Target sequence, phage gp6-like head-tail connector protein: MDIIALALPLVKARLNRLAGDTTLDGYLESRLRGVQQEMERTGIVLNAESPDDLMLLVDLTVWEYGNRDKAAGVPDWLRLRRRERWLHREEGTP

Starting binder sequence, a nanobody (VHH): QVQLQESGGGLVQAGGSLRLSCAASGSTLRLETAGWYRQAPGKQREFVAISYGDVTLYAGSVKGRFTISRDNAKNTVYLQMNSLEPEDTAVYYCNVMLYKKSYWGQGTQVTVSA

The predicted pose of the binder on its target:
């Protein structure tokens, strides 16, 4: 199962987009893959069978979208979730 | 604190139906994620269904046969499983994400005999 395919509808729901509204699909999919790749570069390989991994990806992407025009860093609650996942990166690898 | 209590598992013949329930204590039926996962003997846990807001998603192997739903008045998440196959045999786990934390039930066994 492709974690991006699972995450896209969830990101759209968080952004109040109807399921049939595909206007942002290409853009959001690209951002989801970007966020995934950043985590992979640090050693986090997300598991599509993990609800925690799925929602970490969704939450980071939603935050990035809402803050794309700002110099703000990732809020502490998200940064700590990603750090906790990084600490157990070998346990979450498929 | 959130506590999840799963029920509805059991033994059923192929082609049969079961309805799993996951009762959550507290206010868990806001716009949060709820889902069902399963683990068969010797396999990794796999995604079955997820509900988030108005969105429902299903694993390809169960799409069209299983339906996830919620009852806000009872703080309960359901999985209606129809047309069960022996390959659906597994321990089914409820997962809820509330206040940015994930909670798991203890699991309920579903066994589908040929």
């Amino acid at each position: 199962m492709d974690i991006i395919a699972l995450a896209l509808p969830l990101v759209k729901a968080r952004l109040n987009r109807l399921a049939g509204d595909t206007t942002l699909d290409g853009y959001l999919e690209s951002r989801l893959r970007g966020v995934q790749q950043e985590m992979e570069r640090t050693g986090i390989v997300l598991n599509a069978e993990s609800p925690d991994d799925l929602m970490l990806l969704v939450d980071l992407t939603v935050w990035e979208y809402g803050n794309r025009d700002k110099a703000a860093g990732v809020p502490d609650w998200l940064r700590l979730r990603r750090r906790e996942r990084w600490l157990h990166r070998e346990e979450g690898t498929p | 604190q959130v506590q999840l209590q799963e029920s509805g598992g059991g033994l059923v013949q192929a082609g049969g139906s079961l309805r799993l329930s996951c009762a959550a204590s507290g206010s868990t039926l806001r716009l949060e994620t709820a889902g069902w996962y399963r683990q068969a003997p010797g396999k990794q846990r796999e995604f079955v269904a997820i509900s988030y807001g108005d969105v429902t998603l299903y694993a390809g192997s169960v799409k069209g046969r299983f339906t996830i739903s919620r009852d806000n008045a009872k703080n309960t998440v359901y999985l209606q499983m129809n047309s069960l196959e022996p390959e659906d045999t597994a321990v089914y786990y409820c997962n809820v994400m509330l206040y940015k934390k994930s909670y798991w039930g203890q699991g309920t066994q579903v066994t589908v005999s040929a």

The site is mostly helical. At the start, the binder's CDR2 covers target Leu6, Pro9, Leu10, Ala13 and Arg14, while CDR3 reaches target Pro51, Asp52, Met55 and Trp77. Framework residues also meet target Met1, Leu6, Glu49 and Pro51. Numbering is sequential along each chain and follows no antibody scheme.

However plausible they look, all structures and binding effects here are computed, not measured. Each design mutates the incumbent, the best binder so far.

## Design 1

What do p.Tyr52Gln and p.Tyr58Trp do in CDR2?

Result: The pair is predicted to weaken binding. Binder Gln52 keeps the hydrogen bond to target Arg14 and adds one to the Leu10 backbone, but loses Ala13. Binder position 58 makes no steady contact either way, so the lost ring may be the cost.

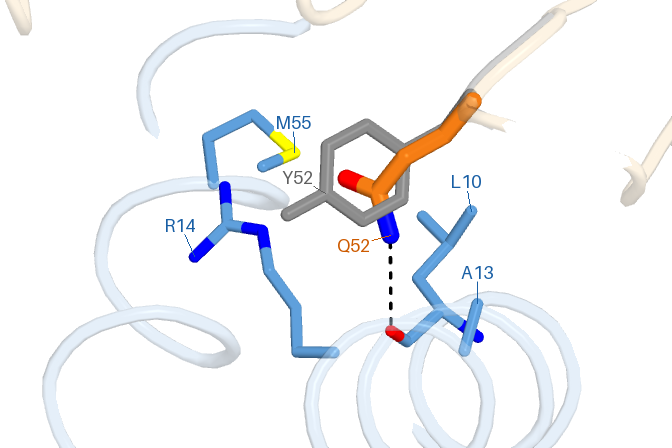
Binder p.Tyr52Gln near target Leu10, Ala13, Arg14 and Met55, with the old side chain gray, the new one orange and target residues blue. The close-ups each come from a single predicted structure, whose polar contacts are dashed; the text goes by what most predictions agree on, which may be fewer bonds.

## Design 2

How do p.Asn95Pro and p.Lys100Ile affect CDR3?

Result: Predicted affinity decreases. Binder position 95 still touches target Pro51, while Ile100 trades target Trp77 for Arg81 and Glu84. Binder Ser102 gains a backbone hydrogen bond to target Asp52. Losing Trp77 or constraining the backbone with proline may outweigh that gain.

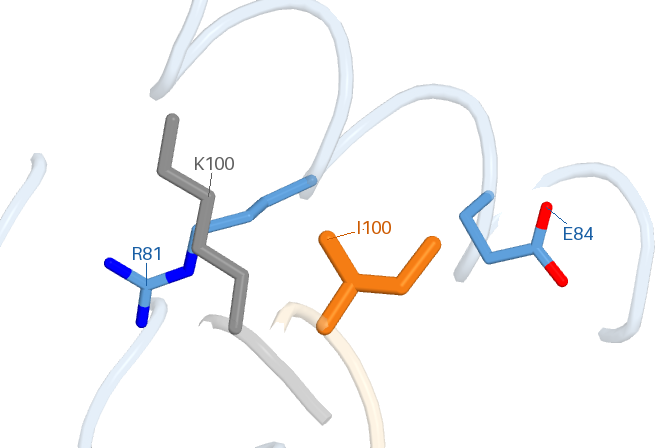
Binder p.Lys100Ile near target Arg81 and Glu84, with the old binder overlaid on the new pose.

## Design 3

What follows from p.Ser102Asn in CDR3?

Result: The design is predicted to bind much more weakly. Binder Ser102 hydrogen-bonds to target Asp52, but with asparagine the binder cannot be placed reliably. A longer amide may fit poorly where a small hydroxyl sits.

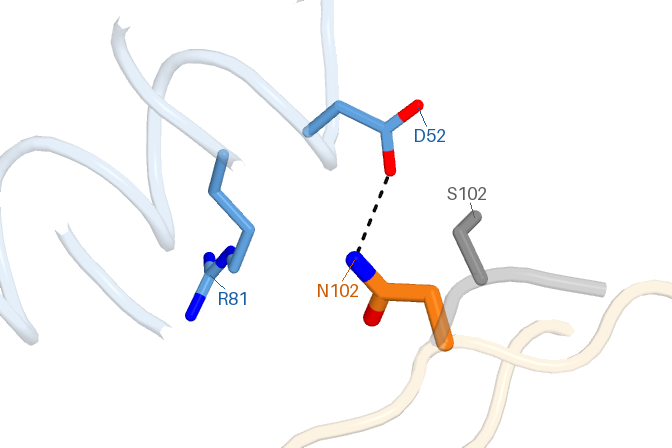
Binder p.Ser102Asn near target Asp52 and Arg81.

## Design 4

How does p.Tyr52Trp fare?

Result: It is predicted to be strongly deleterious, and the pose becomes uncertain. Binder Tyr52 lies against target Leu10, Ala13 and Arg14, hydrogen-bonding to the last. Tryptophan is bulkier and lacks the hydroxyl, so an aromatic ring alone seems insufficient.

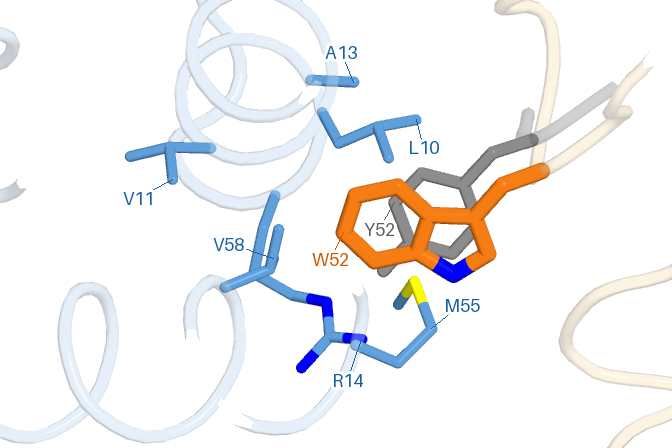
Binder p.Tyr52Trp near target Leu10, Ala13, Arg14 and Met55.

## Design 5

What about p.Asn95Gly with p.Ser102Thr?

Result: Predicted affinity decreases sharply, and no dependable pose emerges. Glycine removes the side chain touching target Pro51, and threonine adds a methyl beside the hydroxyl facing target Asp52. Either could be responsible.

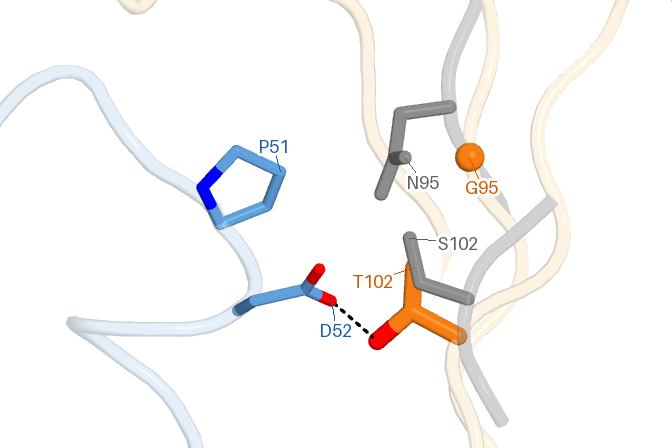
Binder p.Ser102Thr and p.Asn95Gly near target Pro51 and Asp52.

## Design 6

What happens with p.Thr33Val in CDR1 and p.Lys100His in CDR3?

Result: The design is predicted to bind more tightly and becomes the incumbent. Binder Val33 rests against target Met55, which threonine only grazes. Binder His100 keeps target Trp77 and adds Arg81. Valine plausibly suits the nonpolar methionine, and histidine carries less positive charge toward arginine, but their contributions cannot be separated.

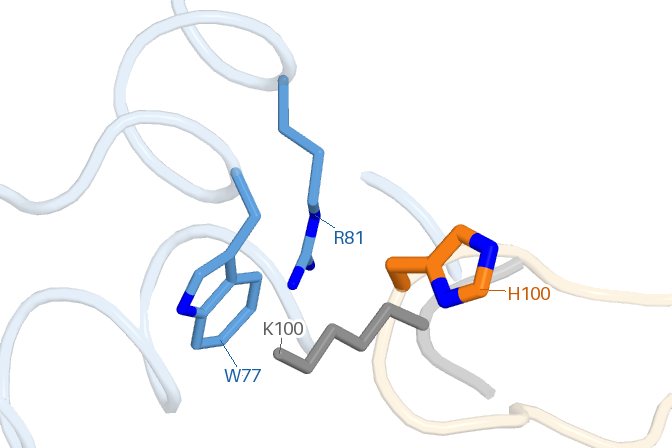
Binder p.Lys100His near target Trp77 and Arg81.

## Design 7

What comes of p.Tyr52Lys plus p.Tyr99Gly?

Result: Together they are predicted to weaken binding greatly, leaving the placement unresolved. Lysine replaces the ring against target Leu10, Ala13 and Arg14 with a charge that could repel the arginine. Binder Tyr99 has no steady contact, though glycine there might loosen CDR3.

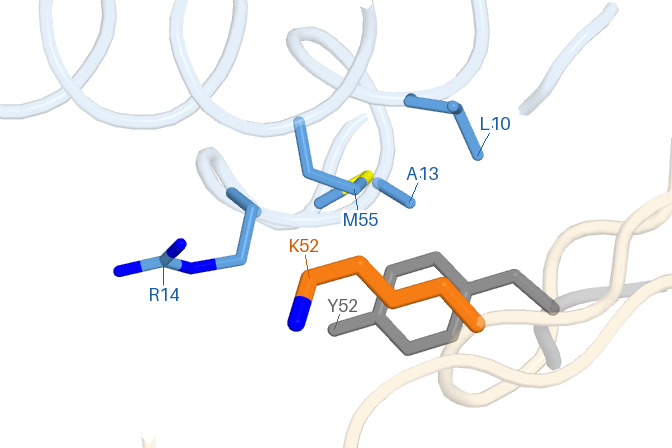
Binder p.Tyr52Lys near target Leu10, Ala13, Arg14 and Met55.

## Design 8

What does p.Gly53Leu do in CDR2?

Result: This mutation is predicted to strengthen binding and joins the incumbent. Glycine makes no lasting contact, whereas binder Leu53 reaches target Ala13 and Arg14. It probably covers alanine's methyl and the hydrocarbon stretch of arginine.

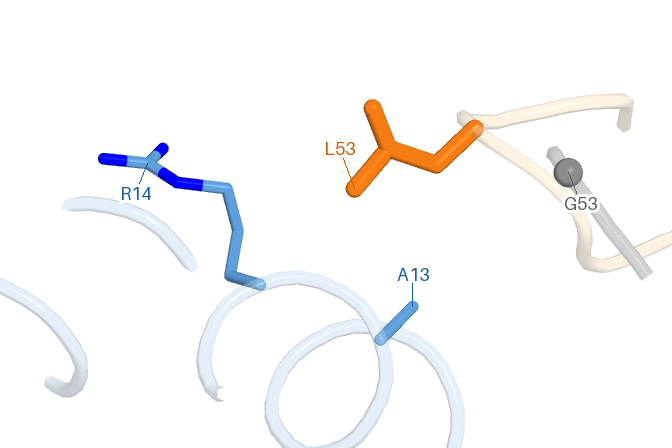
Binder p.Gly53Leu near target Ala13 and Arg14.

## Design 9

How does CDR2 respond to p.Ile50Arg and p.Tyr52Asp?

Result: The design is predicted to bind far worse. Binder Ile50 only brushes target Leu10 and Leu54; Arg50 hydrogen-bonds to the target backbone at Ala48 and Glu49. Binder Asp52, however, loses the tyrosine's contacts with target Leu10, Arg14 and Met55. Binder Phe47 also leaves target Met1 and Leu6, and binder Val55 leaves Ala13. The new bonds apparently cannot replace that packing.

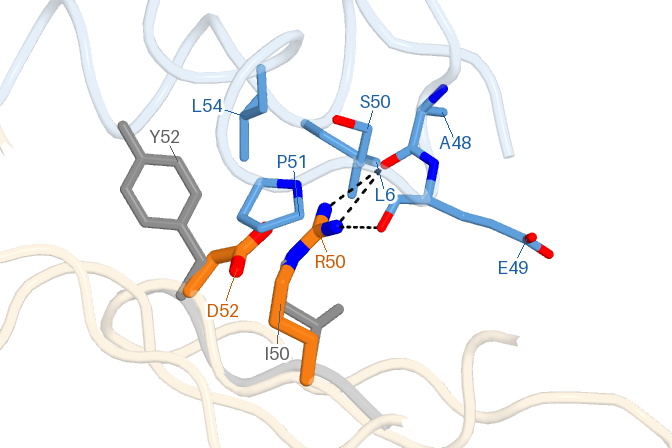
Binder p.Tyr52Asp and p.Ile50Arg near target Leu6, Ala48, Glu49 and Leu54, with the old binder overlaid on the new pose.

## Design 10

What is the effect of p.Leu53Glu with p.Leu57Arg?

Result: Predicted affinity decreases steeply. Binder Glu53 keeps target Ala13 but loses Arg14, despite their opposite charges. Binder Arg57 keeps target Leu6 and Pro9 but loses Leu10. This largely nonpolar face seems to prefer the leucines.

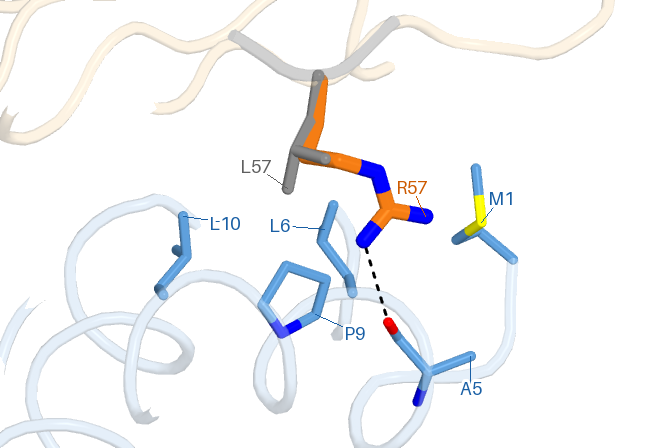
Binder p.Leu57Arg near target Leu6, Pro9 and Leu10.

## Design 11

What does p.Arg30Gly do in CDR1?

Result: It is predicted to be neutral, and the incumbent stays. Neither residue steadily touches the target, which probably explains the tolerance.

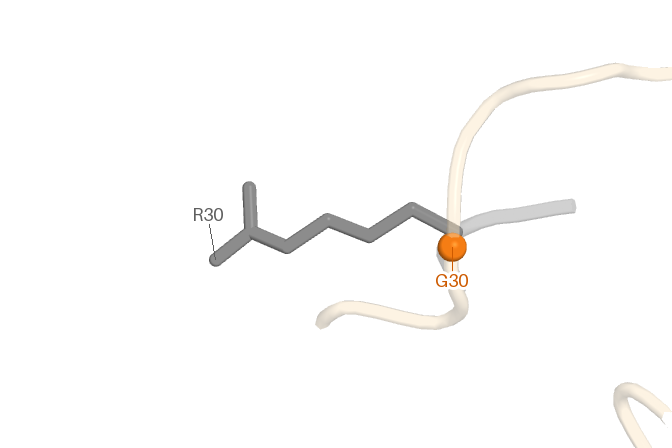
Binder p.Arg30Gly, with no target residue close enough to draw.

## Design 12

And p.Arg30Gly together with p.Asp54Ser in CDR2?

Result: Predicted affinity is about the same, so neither is kept. Binder position 30 still lacks steady contact, and serine, like aspartate, only skims target Ala13. Binder Val55 loses its Ala13 contact at little apparent cost.

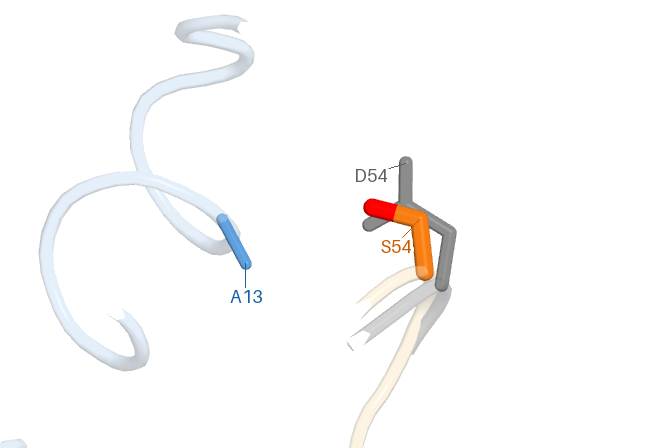
Binder p.Asp54Ser near target Ala13.

## Design 13

What results from p.Tyr52Gly and p.Ser102Ile?

Result: The pair is predicted to be severely deleterious. Binder Gly52 gives up target Leu10, Arg14 and Met55. Binder Ile102 touches target Pro51, Asp52 and Met55 but loses serine's hydrogen bond. The pose shifts, taking binder Val33 off target Met55, and binder Leu53 and Val55 off Ala13. The replaced residues may help hold the binder's orientation.

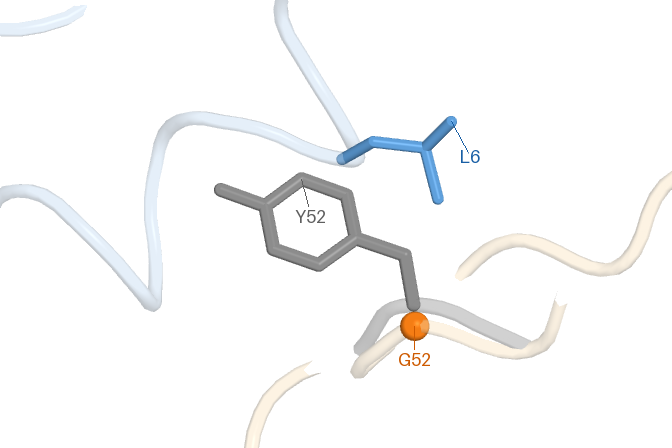
Binder p.Tyr52Gly near target Leu6, with the old binder overlaid on the new pose.

## Design 14

How does p.Glu32Asp in CDR1 compare?

Result: Binding is predicted to be essentially unchanged, and the incumbent remains. Neither acidic side chain holds a target contact. Binder Arg45 gains a hydrogen bond to the target Pro94 backbone without evident benefit.

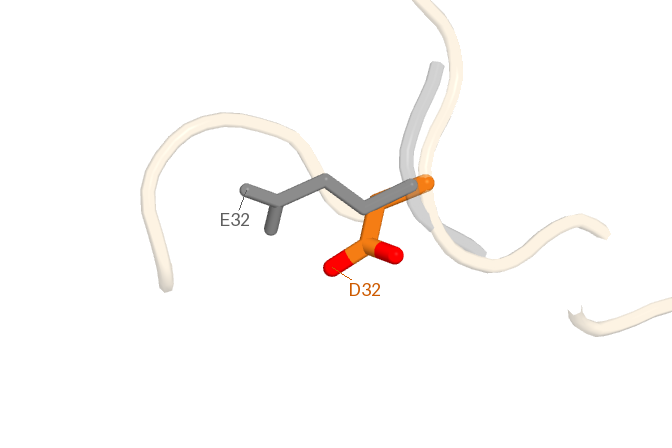
Binder p.Glu32Asp, with no target residue near enough to show.

## Design 15

What do p.Leu29Phe and p.Val33Pro do in CDR1?

Result: The design is predicted to bind better and replaces the incumbent. Binder position 29 still has no steady contact, Pro33 retains target Met55, and binder His100 gains a hydrogen bond to target Arg81. Proline might stiffen the loop, but the contacts do not reveal which mutation matters.

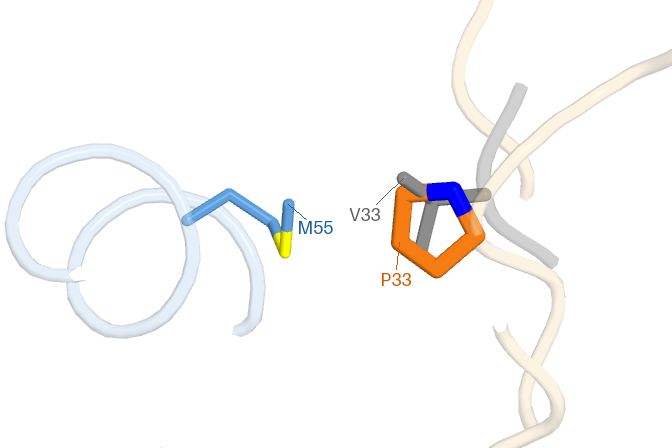
Binder p.Val33Pro near target Met55.

## Design 16

What happens with p.Asp54Gly and p.Val55Ala?

Result: The pair is predicted to be neutral and is not kept. Binder position 54 loses its faint touch on target Ala13, while Ala55 gives up target Leu10 and only grazes Ala13. These contacts appear peripheral.

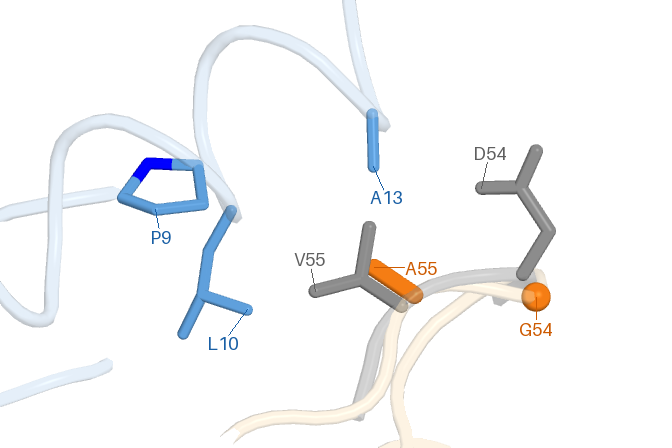
Binder p.Val55Ala and p.Asp54Gly near target Pro9, Leu10 and Ala13.

## Design 17

What does p.Thr56Leu do in CDR2?

Result: Predicted affinity hardly moves, so the incumbent stands. Neither side chain engages the target steadily, so the added nonpolar surface presumably goes unused.

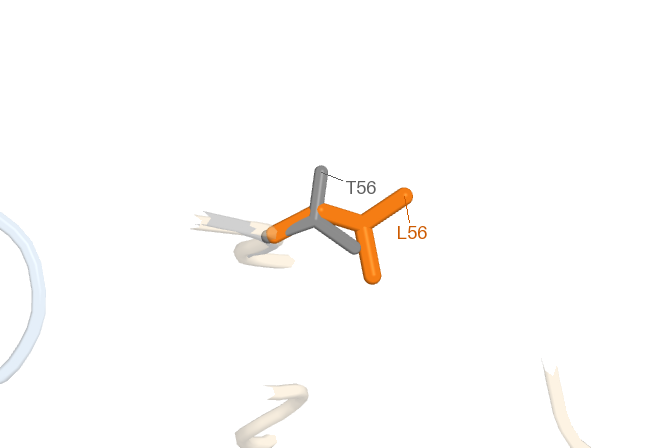
Binder p.Thr56Leu, with no target residue within drawing distance.

## What the target wants

Design 15 is the overall best, carrying p.Leu29Phe, p.Thr33Pro, p.Gly53Leu and p.Lys100His. It is predicted to bind much more tightly than the starting nanobody, with a confidently modelled interface.

Final sequence: QVQLQESGGGLVQAGGSLRLSCAASGSTFRLEPAGWYRQAPGKQREFVAISYLDVTLYAGSVKGRFTISRDNAKNTVYLQMNSLEPEDTAVYYCNVMLYHKSYWGQGTQVTVSA

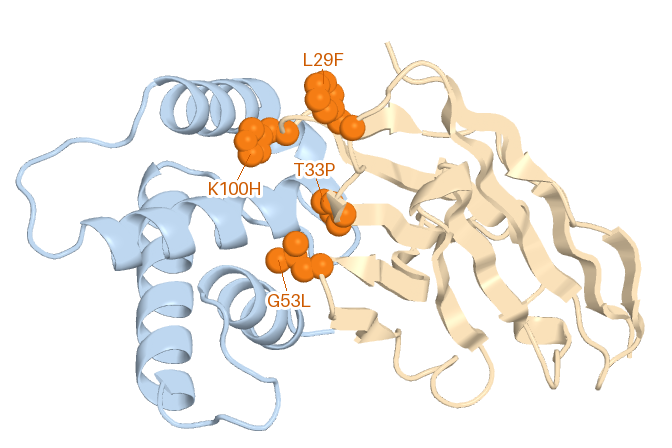
The final complex, with the target pale blue, the binder pale orange and side chains that differ from the start as orange spheres.

The predictions favor nonpolar coverage of the target's helices. Binder Leu53 covers target Ala13 and Arg14 and is the only gain traced to a single mutation. Binder Leu57 covers target Leu6, Pro9 and Leu10, while nonpolar Pro33 and Met97 meet target Met55. Binder Tyr37, Asn95 and Trp104 surround target Pro51, and Phe47 meets target Met1, Leu6 and Glu49, although the framework aromatics and Met97 are never varied.

They also favor a few specific polar groups. Binder Tyr52 combines a ring against target Leu10 and Met55 with a hydrogen bond to Arg14, and binder His100 touches target Trp77 while bonding to Arg81. Small binder Ser102 hydrogen-bonds to target Asp52 in earlier models, though that bond is not evident in the final one.

Every design replacing binder Tyr52, Asn95 or Ser102 is predicted to bind worse, although Asn95 never changes alone. The predictions therefore favor keeping these residues and avoiding the charged pairs tried at binder positions 50 and 52, and 53 and 57. The mutations tried at binder positions 30, 32 and 54 to 56 make little predicted difference.